# A nanobody against an ATP synthase delta/epsilon subunit domain

A phenylalanine sits among the β-strands of this binding site, with lysines and a glutamate nearby. The target is an ATP synthase F1 complex delta/epsilon subunit N-terminal domain-containing protein from Saganbacteria, and the binder is a 122-residue nanobody. All structures here are modeled, so every effect on binding is a prediction, not a measurement.

Target sequence: MKAFDLEIIYPGKKAFSAKIVSLVAPALDGKLGILARHAPLLSLLRKGKLEAKQADGKEISFDLDSGLLRAENNRVQVFML

Starting nanobody: QVQLQESGGGSVQAGGSLKLSCAASGRTDDINTIGWFRQAPGQDREFVATILVYGVKTYADSVKGRFTISRDNAKNTGYLQMNSLKPEDTAVYYCAASYSDNADRLEDIDYWGQGTQVTVSS

In silico complex, binder last:
């Protein structure tokens, strides 16, 4: 699978960055799955678990209360609220 | 600088559980990553799991679903809950700490613990 960039952005802090091949995020209306070359989108995230996989099988996991997901130009940004 | 002290290692039967702890002391203000690597006899030290100060967790494929990493920032302590242990999990487990947020390689680690032995019998 093709890779894309994930950034997790904290208010006033450095962002976490990784190359990933898939992302599942807790959108308001259910789980949102994202792969490389996705269409541009903006989605509010509810309380839940964000999970991403890297090409070598590593799994990234993050629990959040709320957030904003922006996908554009083969990059996904998750803004912590 | 920073000292890391592991505890919680030991021997257990396959299917069992252990919980490792890693207490960080010294000048810990800028430590972003706490994690665990492991080394079996005759093998290179390999990545197990990391957790960032704000809670982003990364797991090796071999342990996902079985191991859970956590941290208590007030105590500067990381924890690795190891469930459903298998004989291939037998290794010396090293606590690791880094100023970097991408510390899943040996070269990214700034501080190491002394190691604690985990032995899983079949």
């Amino acid at each position: 699978m093709k890779a894309f960039d994930l950034e997790i952005i904290y208010p006033g802090k450095k962002a976490f960055s990784a190359k990933i091949v898939s992302l599942v995020a807790p959108a308001l209306d259910g789980k949102l799955g994202i792969l490389a070359r996705h269409a541009p989108l903006l989605s509010l995230l509810r309380k839940g678990k964000l999970e991403a996989k890297q090409a070598d099988g590593k799994e990234i996991s993050f629990d959040l209360d709320s957030g904003l997901l922006r996908a554009e130009n083969n990059r996904v940004q998750v803004f912590m609220l | 600088q920073v000292q890391l002290q592991e505890s919680g290692g030991g021997s257990v039967q396959a299917g069992g559980s252990l919980k490792l702890s890693c207490a960080a002391s010294g000048r810990t203000d800028d430590i972003n990553t706490i994690g665990w690597f492991r080394q079996a006899p005759g093998q290179d030290r390999e990545f197990v799991a990391t957790i960032l100060v704000y809670g982003v967790k990364t797991y090796a494929d071999s342990v996902k679903g079985r191991f859970t990493i956590s941290r208590d920032n007030a105590k500067n302590t990381g924890y690795l809950q190891m469930n459903s242990l298998k004989p291939e999990d037998t290794a010396v487990y090293y606590c690791a700490a880094s100023y970097s947020d991408n510390a899943d390689r040996l070269e990214d680690i700034d501080y190491w613990g002394q190691g604690t032995q985990v032995t899983v019998s079949s």

Numbering is sequential along each chain, without an antibody scheme, and all edits are in the nanobody. At the start, its CDR2 loop lies against target F16 and pairs backbone to backbone with target E59 and S61. In CDR3, D104 forms a salt bridge with target K58.

## CDR2 and the surface around target F16

The first variant combines V56→I and T58→I and is predicted to boost binding. V56 already touches target F16 and F62, and the longer isoleucine also reaches I8 and Y10. I58 keeps the threonine's contacts with target K58 and I60 and adds F16. Both edits plausibly bury more nonpolar surface, though their shares cannot be separated. This becomes the best design so far.

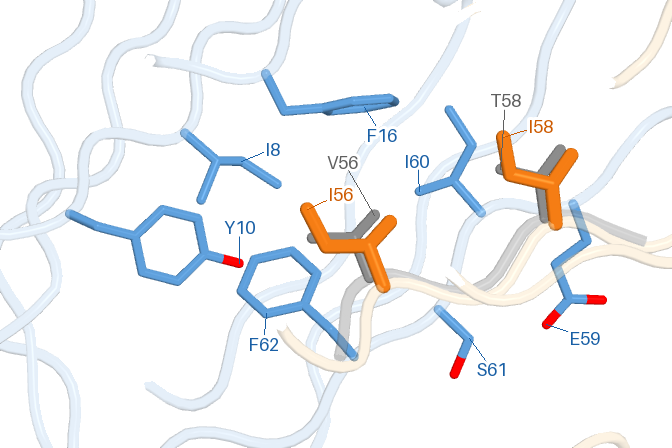
V56→I and T58→I beside target I8, Y10, F16, I60 and F62, with old side chains gray, new ones orange and target residues blue. Only one of the repeated predictions is pictured each time, with dashes for its possible hydrogen bonds; the description keeps to bonds found in a majority of the models.

Y54→F scores about level with that design and is not kept. Either ring rests against target Y10 and K13, so the tyrosine hydroxyl appears to add little.

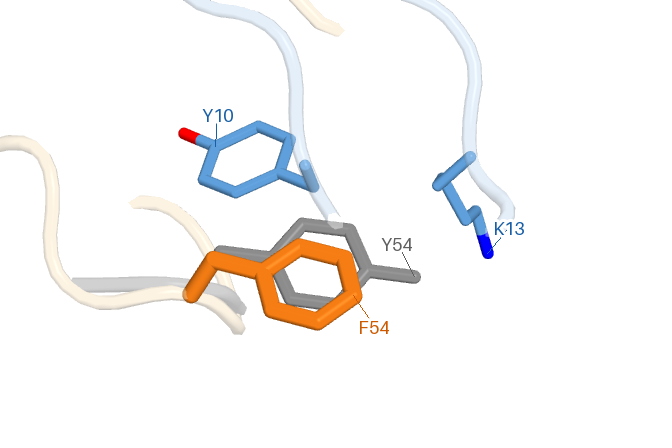
Y54→F with target Y10 and K13.

Together, G55→E and D104→I are predicted to diminish binding sharply, and the complex can no longer be modeled reliably. G55 only grazes target S61 and F62, so glutamate may bring unwanted bulk and charge there. Isoleucine cannot reproduce D104's salt bridge to target K58. Either edit could be responsible.

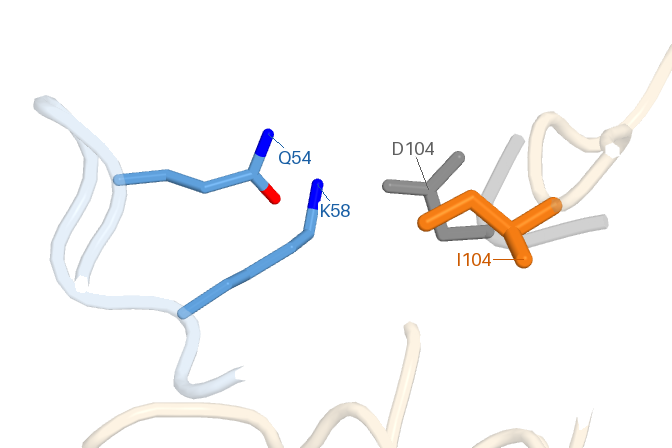
D104→I near target Q54 and K58, with the variant laid onto the earlier design's pose.

A variant with N32→D, Y54→F and D101→L scores below the best design so far. In CDR1, D32 gains a salt bridge to target K14 where asparagine had no lasting contact. In CDR3, L101 still touches K14 but gives up the aspartate's salt bridge to it and its contact with target F16. F54 keeps target Y10 and loses K13. The new charge pair apparently fails to repay these losses.

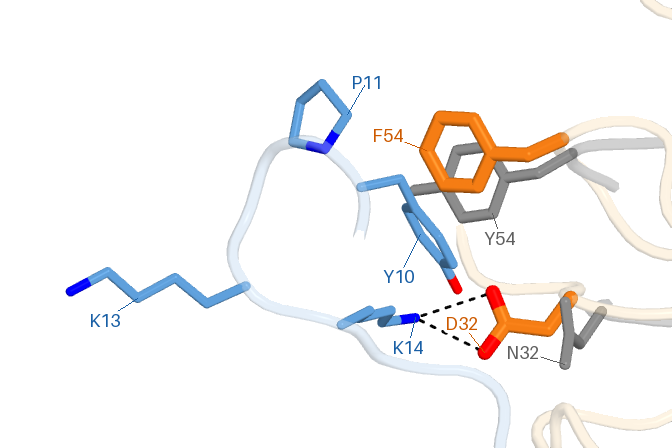
Y54→F and N32→D with target Y10, K13 and K14.

Predicted binding also diminishes with Y54→D, G55→M and I56→V. M55 reaches target Y10, F62 and M80, but D54 loses the ring's contacts with Y10 and K13, and V56 withdraws from I8 and Y10. Nanobody D101 also leaves target F16. The methionine seems unable to replace the packing lost on either side of it.

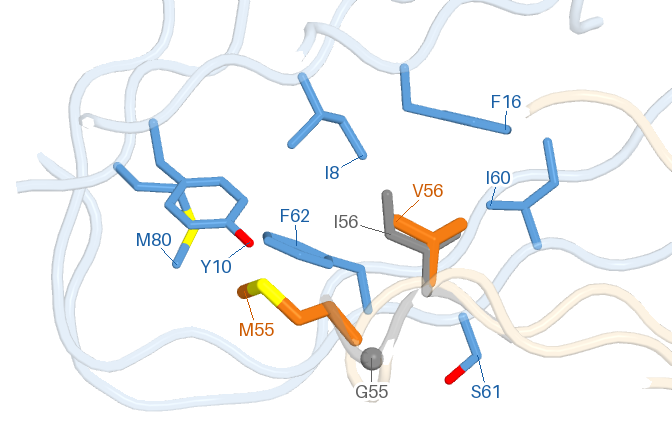
I56→V and G55→M among target I8, Y10, F16, F62 and M80.

Pairing Y54→E with I56→Y scores far below the best design so far, with no dependable binding arrangement. Glutamate replaces the ring that lay against target Y10 and K13. Tyrosine may be too large for the space I56 fills among target I8, Y10, F16 and F62.

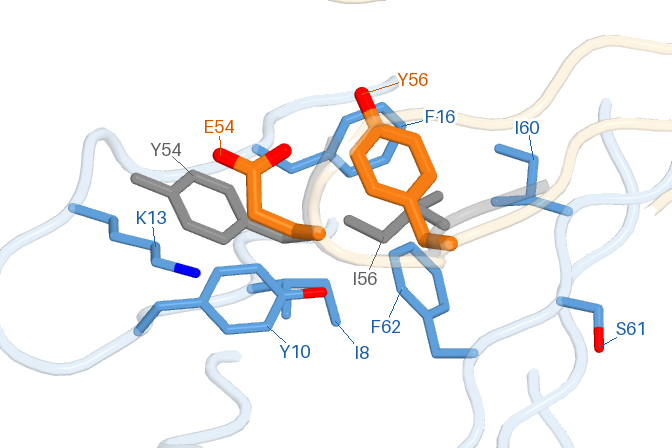
I56→Y and Y54→E near target I8, Y10, K13, F16 and F62.

G55→S with I56→A is predicted to diminish binding greatly, and the nanobody's placement becomes uncertain. Alanine probably leaves much of the hydrophobic patch uncovered, while serine may restrict a loop that relies on glycine's flexibility.

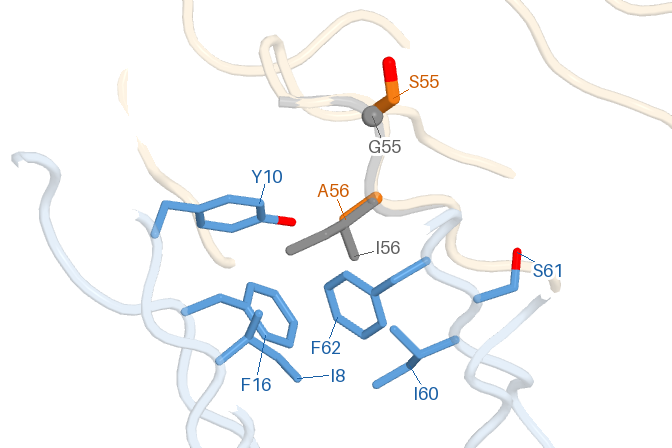
I56→A and G55→S near target I8, Y10, F16 and F62.

## The paired strand and the flanking contacts

Y59→F leaves predicted binding essentially unchanged and is not carried forward. Both residues hydrogen-bond to target E59 through the backbone, an interaction that needs no side-chain hydroxyl.

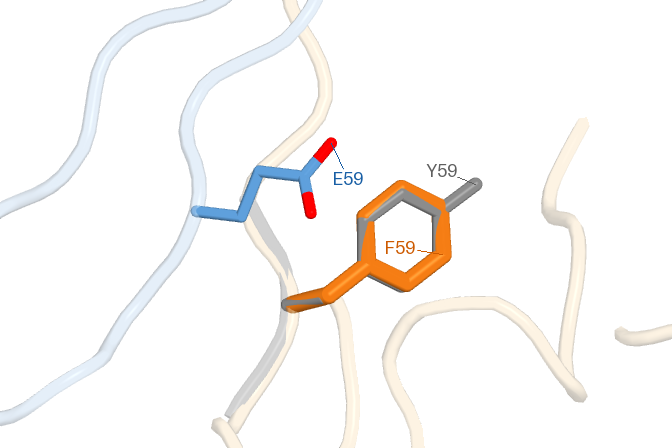
Y59→F beside target E59.

The combination of L52→R and D104→N scores far below the best design so far and yields no trustworthy model of the complex. Arginine puts a long, charged side chain where leucine touched target F16. Asparagine keeps the shape of D104 but lacks the charge that paired with target K58. The two effects cannot be untangled.

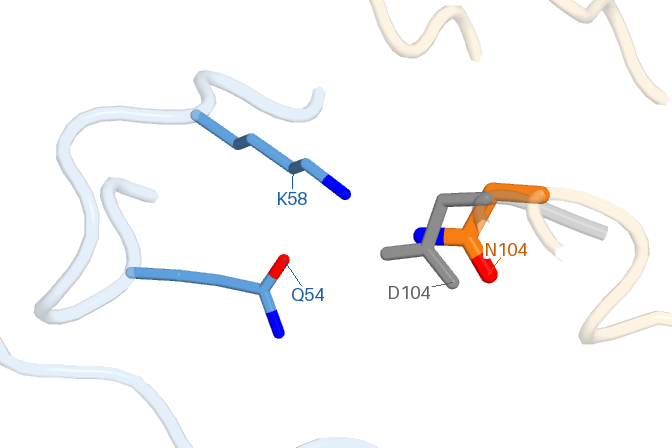
D104→N near target Q54 and K58.

With Y54→Q and D104→W, predicted binding diminishes steeply. Q54 holds on to target Y10 but not K13, and W104 lies against target K58 without a salt bridge. Nanobody I58 also loses target I60, and D101 loses F16, suggesting a disturbance that spreads beyond the edited positions.

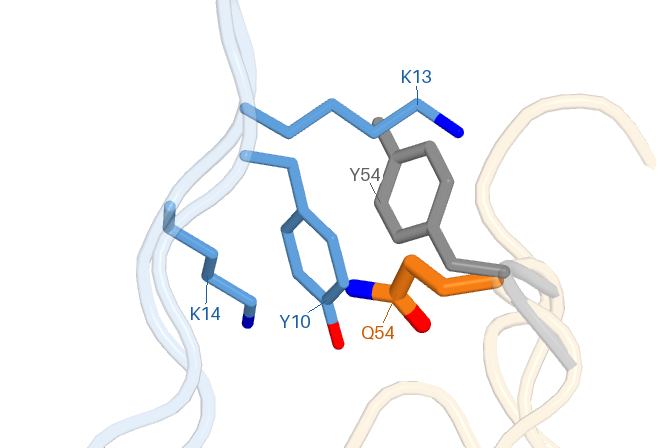
Y54→Q with target Y10, K13 and K14.

Y54→R plus D104→K likewise scores far lower, and the model settles on no reliable arrangement. These edits put positive charges where the old side chains met target K13 and K58, so repulsion is a reasonable explanation.

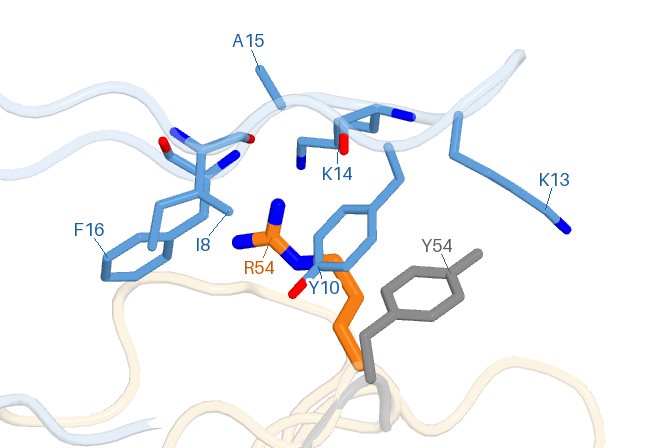
Y54→R near target Y10, K13 and K14, with the variant laid onto the earlier design's pose.

On its own, K57→Y is predicted to diminish binding by a large margin. Tyrosine preserves both the backbone hydrogen bond and the packing with target S61, and even adds a hydrogen bond to D63. The contacts do not explain the drop, though losing a positive charge near target D63 could matter.

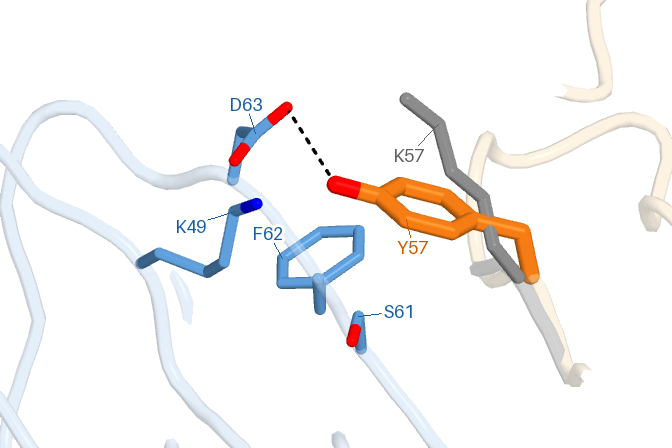
K57→Y with target S61, F62 and D63.

A variant carrying I56→Y, K57→H and Y59→Q falls far below the best design so far, and its position on the target is unresolved. Tyrosine may again crowd the hydrophobic patch, and histidine largely gives up the charge at 57. Glutamine should still allow backbone pairing with target E59, but no edit is isolated here.

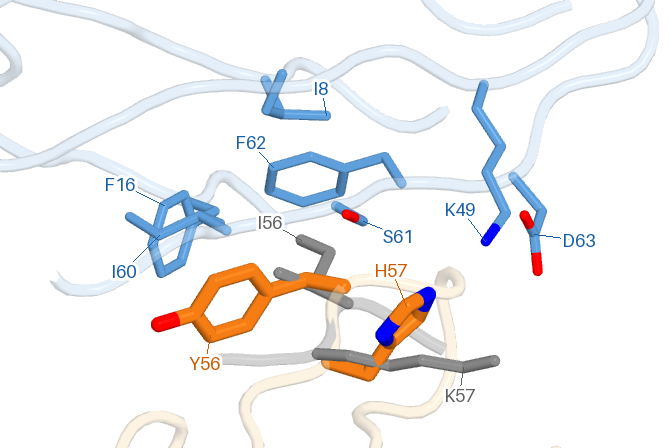
I56→Y and K57→H near target I8, F16, S61, F62 and D63.

I56→L, Y59→H and D104→E together make little difference to predicted binding and are not adopted. Leucine keeps target F16 and F62 while trading I8 and Y10 for I60. H59 retains the backbone bond to target E59, and E104 retains the salt bridge to K58. Each replacement seems to do much the same job as its predecessor.

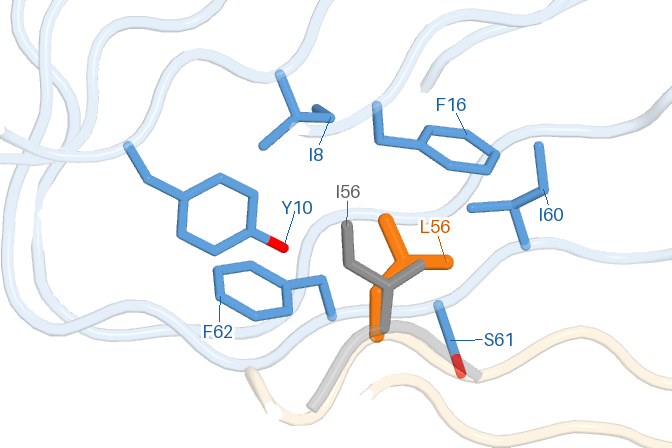
I56→L among target I8, Y10, F16, I60 and F62.

## Target A15, E59 and K58

The variant with L52→N, Y54→F and K57→R scores above the best design so far and takes its place. N52 exchanges leucine's contact with target F16 for a hydrogen bond to the backbone of A15. F54 touches target Y10 and now A15 instead of K13. R57 keeps the positive charge and the backbone bond to target S61, though it no longer packs against that residue.

The surroundings shift too. Nanobody I56 and D101 gain target A15 while losing Y10 and F16 respectively, N102 gains target F16, and I58 loses target I60. A closer fit around A15 may explain the improvement, but no single edit can be credited.

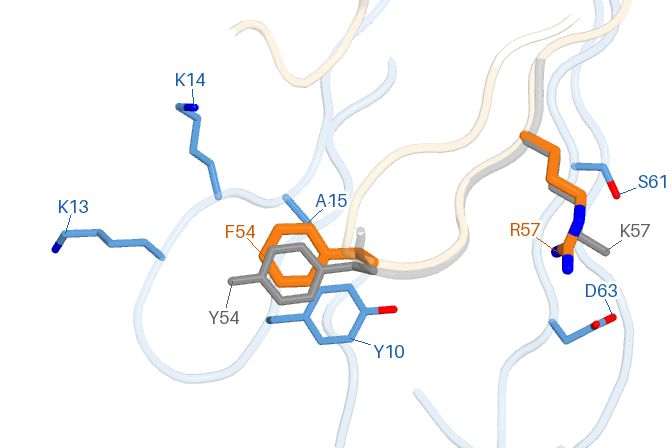
Y54→F and K57→R with target Y10, K13, A15, S61 and D63.

Added to this design, Y59→R is predicted to boost binding further. Arginine keeps the backbone hydrogen bond to target E59 and adds a salt bridge with its side chain. That charge pairing, unavailable to tyrosine, may account for the gain. This variant is now the best design so far.

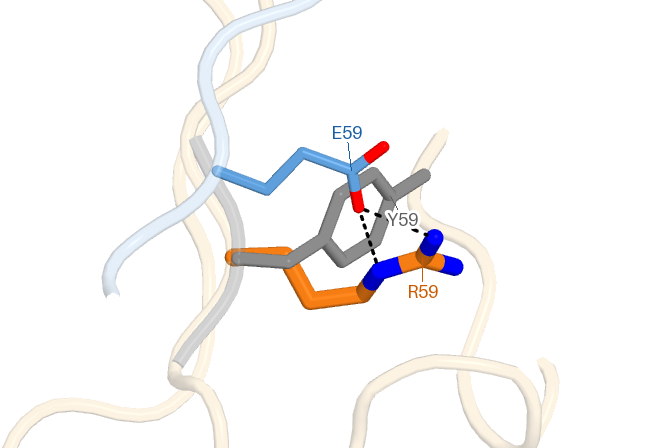
Y59→R beside target E59.

R59→K with D104→S scores about the same and is not kept. K59 retains the backbone bond to target E59 without the salt bridge. S104 still touches target K58 but loses the aspartate's salt bridge and its hydrogen bonds to Q54 and K58, while nanobody I58 regains target I60. These contacts do not readily explain the even result. Neither salt bridge appears indispensable, and a positive charge near target E59 may be enough.

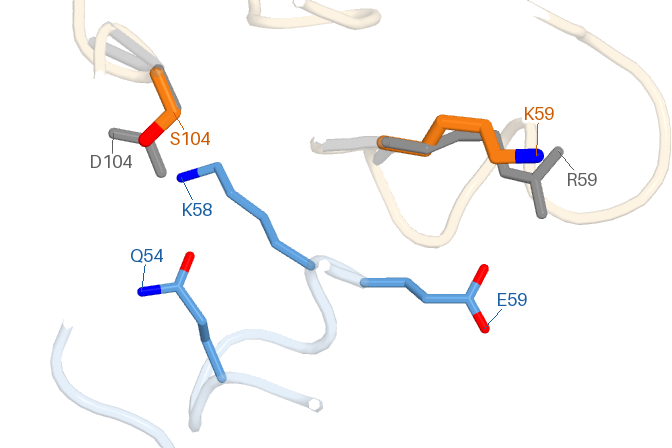
D104→S and R59→K with target Q54, K58 and E59.

## The whole interface

The best design overall carries L52→N, Y54→F, V56→I, K57→R, T58→I and Y59→R, all in CDR2. It scores far above the starting nanobody, and its interface is predicted with confidence.

Final nanobody: QVQLQESGGGSVQAGGSLKLSCAASGRTDDINTIGWFRQAPGQDREFVATINVFGIRIRADSVKGRFTISRDNAKNTGYLQMNSLKPEDTAVYYCAASYSDNADRLEDIDYWGQGTQVTVSS

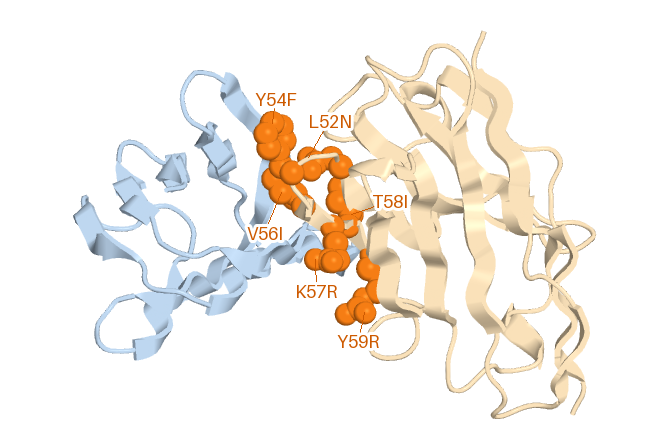
The final complex, with the target pale blue, the nanobody pale orange and side chains that differ from the start as orange spheres.

The predictions favor a binder that covers the target's hydrophobic patch with medium-sized aliphatic residues. Isoleucine, or leucine, suits nanobody position 56, and I58 adds cover over target F16. Position 54 favors an aromatic ring against target Y10, while asparagine at 52 can bond to the backbone of target A15.

Along the paired strand, the models favor backbone hydrogen bonds to target S61 and E59, with lysine or arginine at nanobody position 57 and a positive side chain, such as arginine, at 59. In CDR3, D101 and N102 add contacts around target F16. An acid at 104 complements target K58, although serine is tolerated in one combination.

The clearest edit to avoid is tyrosine at 57. Other cautions rest on combined edits: arginine at 52, charged residues or glutamine at 54, any replacement tried for G55, alanine or tyrosine at 56, and isoleucine, asparagine, tryptophan or lysine at 104 appear only in variants predicted to bind less well.